# Substitutions in a minibinder against a Kocuria YokE-like PH domain

A surface that mixes greasy side chains with arginines poses two chemical problems at once. Its hydrophobic groups need close-fitting cover from water, while its positive charges need either water or a polar partner. The target here, a YokE-like PH domain-containing protein from Kocuria, presented such a surface to a 65-residue minibinder.

Target sequence, possibly one domain of the protein: MREDLTAACRPLGVIQRVVLREQLRRAEVLLDPAETVQVLAPGWWRGRRTLVVVTTSRLLLVRRELGCSTRDQVTYPLRGIGTLRVQACPPEGVRFRVSVGLDLEEFSVTRHVGLVEHALRGARS

Starting binder sequence: NEEREEARKELEEMKKEFKENGAEFKSSKNRRFLEDQLEFIEALSELFSKEELKELAEIILSFFN

This is the structural model for those sequences.
């Protein structure tokens, strides 16, 4: 596993690393050599437990695979993020609503909310 | 081992969070999210015995009343 991904897994904790291990393996395959993982967070996207990854260049959403891999993950360039709205949405956590070009994406984050928000807002400025 | 002890501390913190947010869980309309918490317990069987997970399971099941 890439060193930056391994380092980002430490703050995720033991329990989440076990629960999200499938998503972590898939994220490793999706990552480019030129980008660096900044944040990993547990979340909820399109009805499934999801790994939220913010890198130096992209937002990755990776949910548990259900047999159709093209719908179980999405990547967005950070430079394409237009608007970002953040709203508390218990018990799922904090809901992020993000525009990327013509796409509107919505997901929730349960841990590392501030780190995710900071990473996404930093890319816009 | 050290990793199991870290996991046990995380489990206790998680139980506390579920208890503190119990009203939000009980009032949630998102049934898939609640059901995912039960599946979450099954994934934890790799780290913990059934006895260690009993309290967490009881807390989560209480959200379905």
């Amino acid at each position: 596993m890439r060193e930056d991904l391994t380092a980002a897994c430490r703050p995720l904790g033991v329990i989440q690393r076990v629960v999200l291990r499938e998503q972590l393996r898939r994220a490793e395959v999706l990552l480019d050599p030129a980008e660096t993982v900044q944040v990993l967070a547990p979340g909820w996207w399109r009805g499934r437990r999801t790994l939220v990854v913010v890198t130096t260049s992209r937002l990755l959403l990776v949910r548990r695979e259900l047999g159709c891999s093209t719908r179980d993950q999405v990547t967005y360039p950070l430079r394409g993020i237009g608007t970002l709205r953040v709203q508390a949405c218990p018990p799922e956590g904090v809901r992020f609503r993000v525009s990327v070009g013509l796409d509107l994406e919505e997901f929730s984050v349960t841990r590392h909310v501030g780190l995710v928000e900071h990473a996404l807002r930093g890319a816009r400025s | 081992n050290e990793e199991r002890e870290e996991a046990r501390k995380e489990l206790e913190e998680m139980k506390k969070e579920f208890k503190e947010n119990g009203a939000e869980f009980k009032s949630s309309k998102n049934r898939r999210f609640l059901e995912d918490q039960l599946e979450f317990i099954e994934a934890l069987s790799e780290l913990f015995s059934k006895e260690e997970l009993k309290e967490l399971a009881e807390i989560i099941l209480s959200f379905f009343n």

All structures and binding effects described here were predicted by computation, and none was measured.

At one end of the site, a target helix carried Val14, Ile15, Val18 and Val19 alongside Arg17 and Arg21. The binder covered this hydrophobic patch with Ala7, Met14, Phe40, Leu44, Leu47 and Phe48, and its Glu10 hydrogen-bonded to the target backbone there. At the other end, binder residues including Phe25 and Phe33 rested on a patch formed by the target's Trp44, Pro90, Pro91 and Glu92. The target's Arg48, Arg49 and Arg64 lay near the binder's second helix.

Each step altered the running best, initially the starting design, and was compared with it. All substitutions were in the binder.

## Step 1: S28A

S28A weakened predicted binding. Ser28, in the loop between the binder's first two helices, had packed against the target's Pro91, and alanine did the same. The binder's Arg32 even gained a contact with target Gly47, so the contacts did not explain the decline. The missing hydroxyl may have helped to shape the loop. Serine was kept.

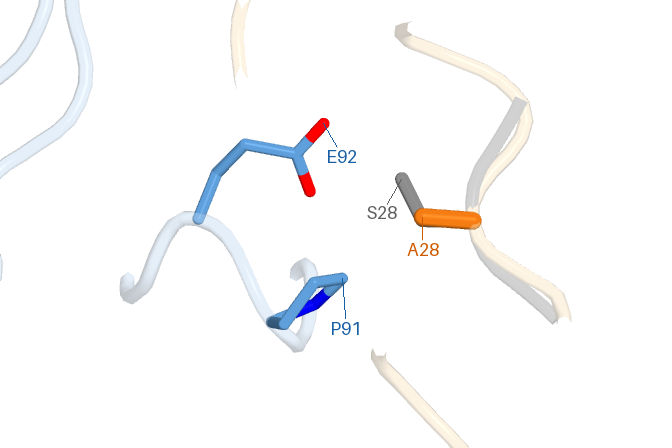
S28A beside target Pro91 and Glu92, with the old side chain in gray, the new one in orange and target residues in blue. Here and below, any dashes link polar atoms that lie close in one sampled model; only those that persist from model to model count as bonds in the text.

## Step 2: D36E

With D36E, predicted binding was weaker. Asp36, in the second helix, had lain against the target's Trp44 and Arg49 and formed a salt bridge with that arginine. Glutamate, longer by one methylene, still touched Trp44 but paired with Arg48 and Arg64 instead. Meanwhile, binder Ser28 lost contact with Pro91, and binder Arg32 with Trp44.

The charge was conserved, so its placement probably mattered: the shorter acid seemed to reach Arg49 while leaving the neighboring packing intact. Asp36 stayed.

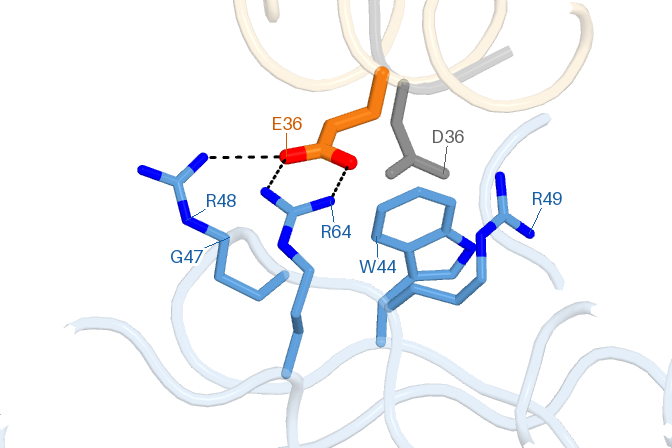
D36E with target Trp44, Gly47, Arg48, Arg49 and Arg64.

## Step 3: N30D + L44K

Predicted binding was far weaker for N30D + L44K, and the variant had no reliable docked arrangement. In the running best, the loop residue Asn30 had hydrogen-bonded to the target's Glu92, and Leu44 in the second helix had packed on target Ile15.

Aspartate lacks the amide that can donate a hydrogen bond to a glutamate, and would put two negative charges together. Lysine would bring a charge into a hydrophobic contact. Either could have done the damage, and both were discarded.

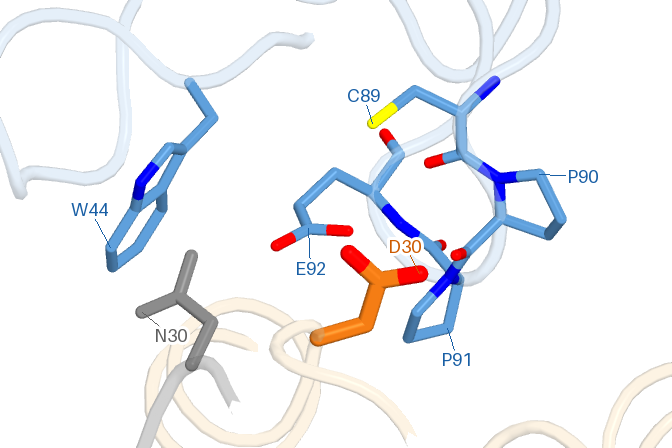
N30D, with the variant laid onto the earlier design's pose, near target Trp44, Pro90, Pro91 and Glu92.

## Step 4: R32G + F40L

R32G + F40L also made predicted binding much weaker. Arg32, near the beginning of the second helix, had packed on the target's Trp44, whereas glycine only grazed Gly47 and Arg48. Farther along that helix, Phe40 had touched target Ile15, Val19 and Arg49, and leucine retained only Val19. The hydrogen bond from binder Asn30 to Glu92 disappeared too.

Glycine's flexibility may have loosened the helix, and leucine may have fitted its space poorly. Their effects could not be separated, and neither was kept.

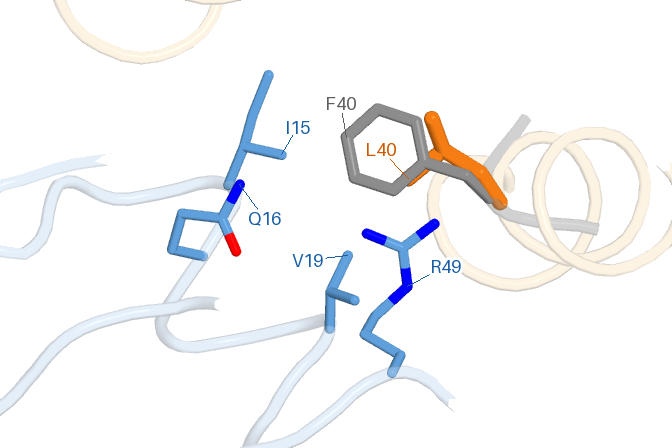
F40L with target Ile15, Gln16, Val19 and Arg49.

## Step 5: L11F + L47M

The pair L11F + L47M gave weaker predicted binding. Position 11, in the first helix, only brushed the target's Ile15 with either side chain. Leu47, at the end of the second helix, had covered target Val14, Ile15 and Val18, but methionine held on to Val18 alone.

Branched leucine plausibly fitted this patch better than the linear, flexible methionine, although a bulky ring at position 11 could also have disturbed the binder's own packing. Both leucines remained.

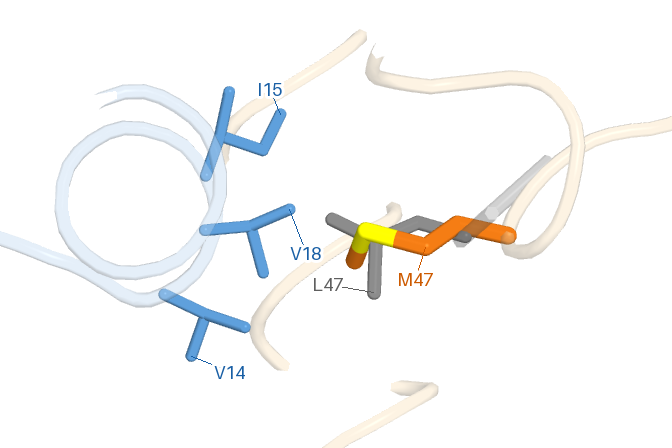
L47M beside target Val14, Ile15 and Val18.

## Step 6: R32A

R32A left predicted binding about the same. Alanine still packed against the target's Trp44, and it removed a positive charge that had sat close to target Arg48. Relief of that repulsion may have offset the loss of a larger side chain, or neither may have counted for much. The long arginine was apparently dispensable, but with no clear gain the running best retained it.

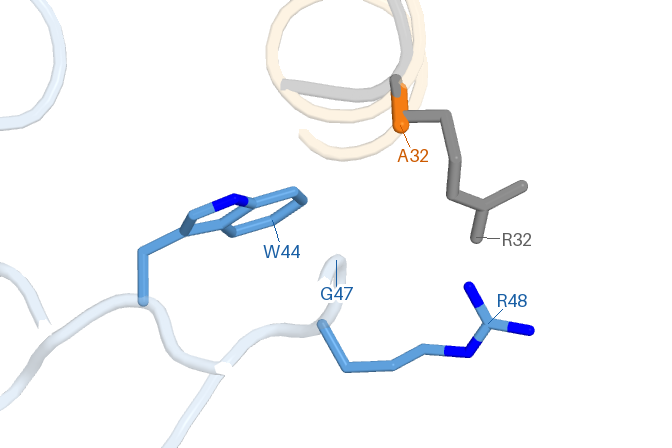
R32A with target Trp44, Gly47 and Arg48.

## Step 7: R32P

R32P sharply weakened predicted binding. Unlike arginine or alanine, proline made only glancing contact with the target's Trp44. Binder Ser28 came away from Pro91, and Asn30 lost its hydrogen bond to Glu92. A new hydrogen bond between binder Gln37 and target Arg49 did not make up for this.

Since alanine had been tolerated, losing the arginine was an unlikely explanation. Proline's ring restricts the backbone, and it probably shifted the start of the helix and the adjoining loop. The substitution was dropped.

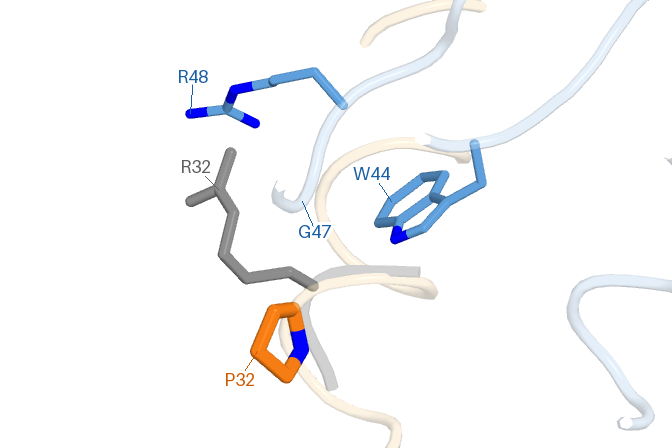
R32P with target Trp44, Gly47 and Arg48.

## Step 8: E10K + L44F

For E10K + L44F, predicted binding was far weaker, with no dependable placement on the target. Glu10, in the first helix, had packed against target Gly13, Val14 and Ile15 and hydrogen-bonded to the backbone of the latter two.

Backbone NH groups at the start of a helix lack their usual partners, and a carboxylate can cap them. Lysine cannot accept those hydrogen bonds. Phenylalanine might also have crowded the spot where Leu44 met Ile15, so the loss could not be assigned to either substitution. Neither went forward.

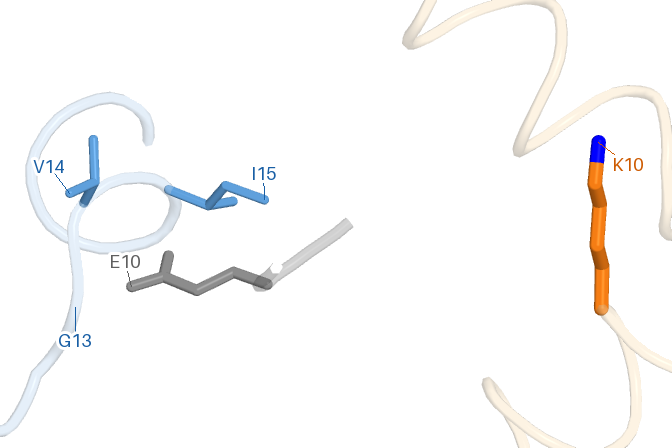
E10K, with the variant laid onto the earlier design's pose, beside target Gly13, Val14 and Ile15.

## Step 9: E10R + L11A

E10R + L11A likewise produced much weaker predicted binding and no trustworthy complex. Arginine, like lysine, could not replace Glu10 as an acceptor for the backbone of target Val14 and Ile15. Leu11 had scarcely touched the target, but shrinking it could have left a gap within the binder.

Steps 8 and 9 together pointed to a need for the acid at position 10, although neither changed it alone. The running best was still the starting design.

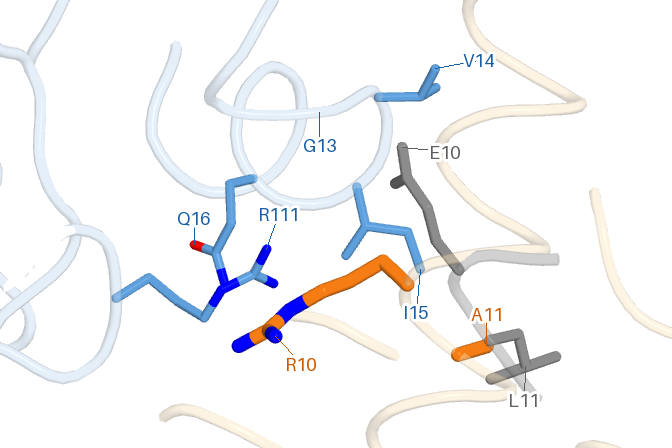
E10R + L11A, with the variant laid onto the earlier design's pose, near target Gly13, Val14, Ile15, Gln16 and Arg111.

## Step 10: E6Q + A43E

E6Q + A43E strengthened predicted binding. In the first helix, Gln6 packed on the target's Val14 as Glu6 had. In the second, Ala43 had made little contact with target Val18 and Val19, whereas glutamate reached Arg49 and Arg64 and formed salt bridges with them. Binder Phe40 no longer touched Arg49.

The new salt bridges were the likeliest source of the gain, since they supplied these arginines with an acid without giving up Asp36. A contribution from Gln6 could not be excluded. Both substitutions entered the running best.

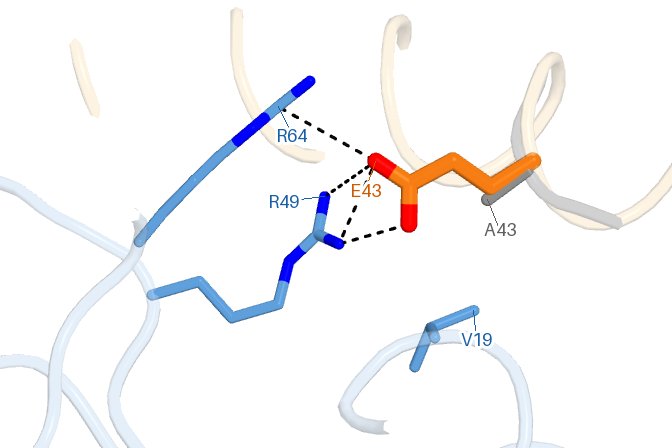
A43E with target Val19, Arg49 and Arg64.

## Step 11: E24V + R32P

Predicted binding became weaker with E24V + R32P. Glu24, late in the first helix, had rested on the target's Pro90, and valine extended that contact to Pro91. Proline at position 32 again had only a marginal contact with target Trp44.

The decline was smaller than in step 7, so valine may have compensated in part. However, the running best had changed in between, and valine was never tried alone. Both were set aside.

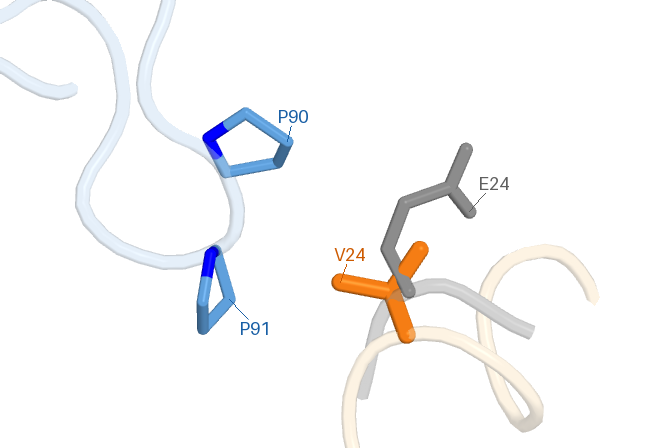
E24V beside target Pro90 and Pro91.

## Step 12: D36N

D36N resulted in weaker predicted binding. Asparagine kept the contact with the target's Trp44, but exchanged the Arg49 salt bridge for a hydrogen bond to the backbone of Gly47. Binder Asn30 and Arg32 lost their packing on Glu92 and Trp44, respectively, although binder Glu3, Phe40 and Glu43 gained contacts elsewhere.

Glutamate had preserved the charge in step 2, and asparagine preserved the size, yet both lost Arg49. This position appeared to need the two properties together, and Asp36 was retained.

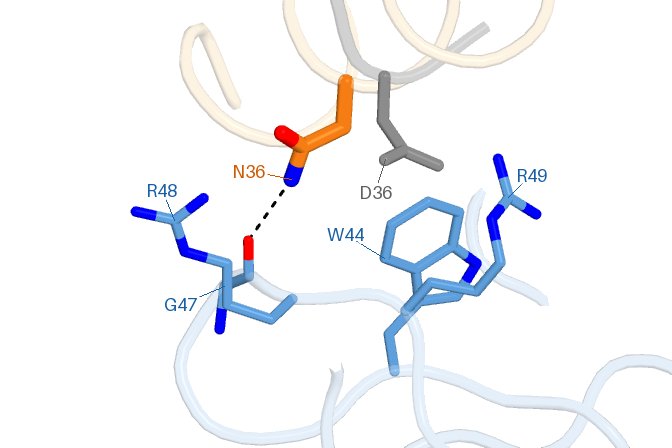
D36N with target Trp44, Gly47, Arg48 and Arg49.

## Step 13: F25H

After F25H, predicted binding was weaker. Both rings, near the end of the first helix, packed on the target's Pro91, so the contacts offered no clear explanation. Proline stacks well against aromatic faces, and the smaller, more polar histidine may have covered it less effectively. Phe25 stayed.

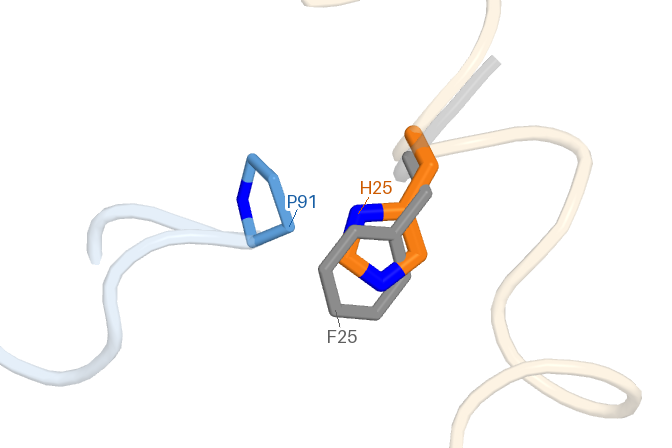
F25H beside target Pro91.

## Step 14: M14F + F25I

M14F + F25I greatly weakened predicted binding. In the first helix, Phe14 kept methionine's contact with target Ile15 and added one with Arg111, while Ile25 still touched Pro91. Binder Phe40 regained Arg49, but Glu43 lost its salt bridge to that arginine, and Asn30 stopped packing on Glu92.

The extra bulk at position 14 may have shifted the helices, or isoleucine may have been a poor stand-in for a flat ring. The pair was not kept.

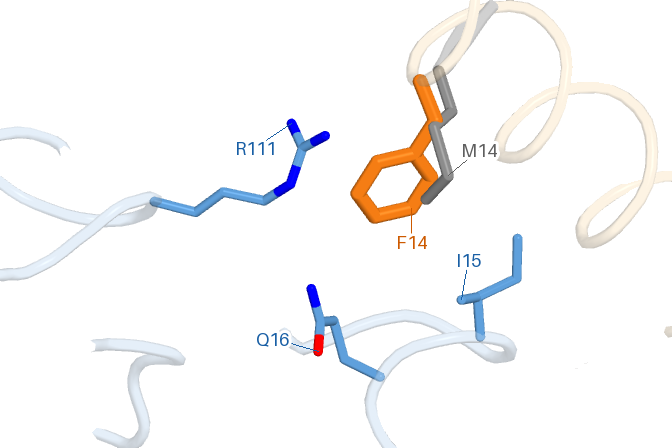
M14F with target Ile15, Gln16 and Arg111.

## Step 15: F40I

With F40I, predicted binding was stronger. In the running best, Phe40 had packed on the target's Ile15 and Val19. Isoleucine gave up Ile15, kept Val19 and picked up Arg49, while binder Glu3 gained contact with Val14.

A compact side chain branched near the backbone may have fitted better between Val19 and the stem of Arg49. Leucine had not reached that arginine in step 4, which hinted that shape mattered as well as size, though that variant also carried R32G and lacked Glu43. Ile40 joined the running best.

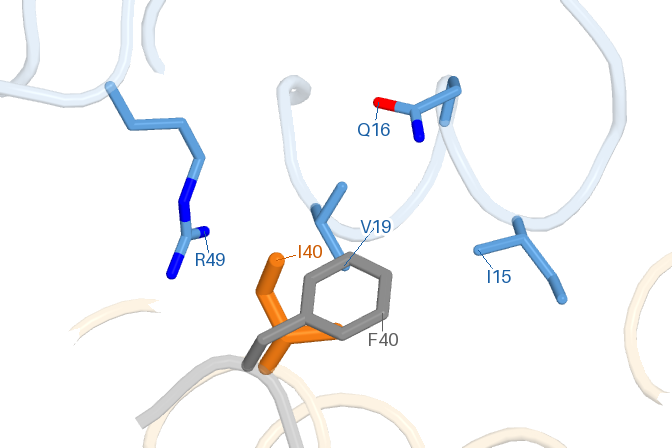
F40I with target Ile15, Gln16, Val19 and Arg49.

## Step 16: S27A

S27A made no appreciable difference to predicted binding. At this position, at the end of the first helix, neither serine nor alanine made a steady contact with the target, which was consistent with the outcome. Ser27 was left in place.

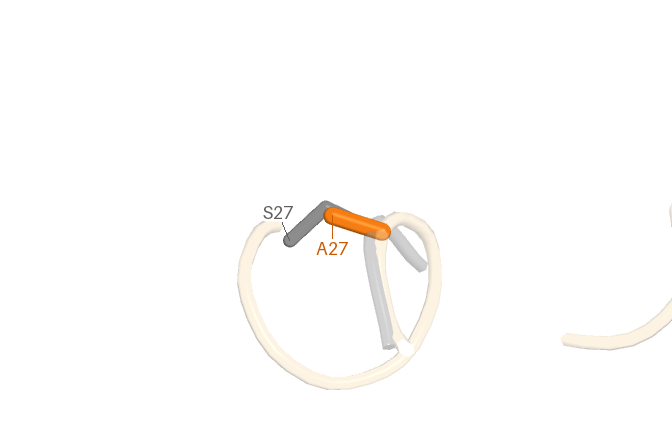
S27A, with no target residue close enough to be drawn.

## The final design

The best design overall carried E6Q + F40I + A43E. Its predicted binding was stronger than the starting design's, and its interface was modelled with confidence. That model also showed salt bridges from binder Glu17 to target Arg111 and from binder Glu39 to target Arg64.

Final binder sequence: NEEREQARKELEEMKKEFKENGAEFKSSKNRRFLEDQLEIIEELSELFSKEELKELAEIILSFFN

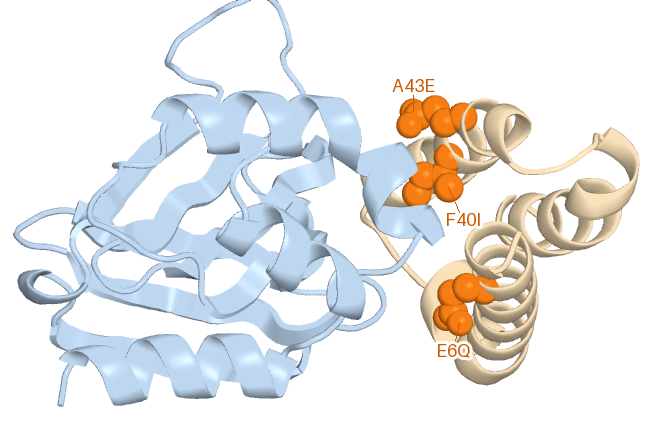
The whole final complex, with the target in pale blue, the binder in pale orange and side chains that differ from the start as orange spheres.

## What this target wants from a binder

At the target's helix, the predictions favored an acid at binder position 10 to cap the backbone of Val14 and Ile15, with leucines at 44 and 47 covering the hydrophobic patch. The evidence for these came from paired substitutions. At position 40, isoleucine was preferred to phenylalanine beside target Val19 and Arg49.

Among the arginines, they favored acids of the appropriate reach: aspartate at binder position 36 for Arg49 and, probably, glutamate at 43 for Arg49 and Arg64. Around target Pro91 and Glu92, they supported keeping the binder's Phe25, Ser28 and, less certainly, Asn30. Phe33 also packed there and on Trp44, but was never varied.

Positions 27 and 32 tolerated alanine. The predictions argued against proline at 32 and against lengthening or neutralizing Asp36. From paired substitutions, they also cautioned against glycine at 32, a positive charge at 10 or 44, and an acid at 30 facing the target's Glu92.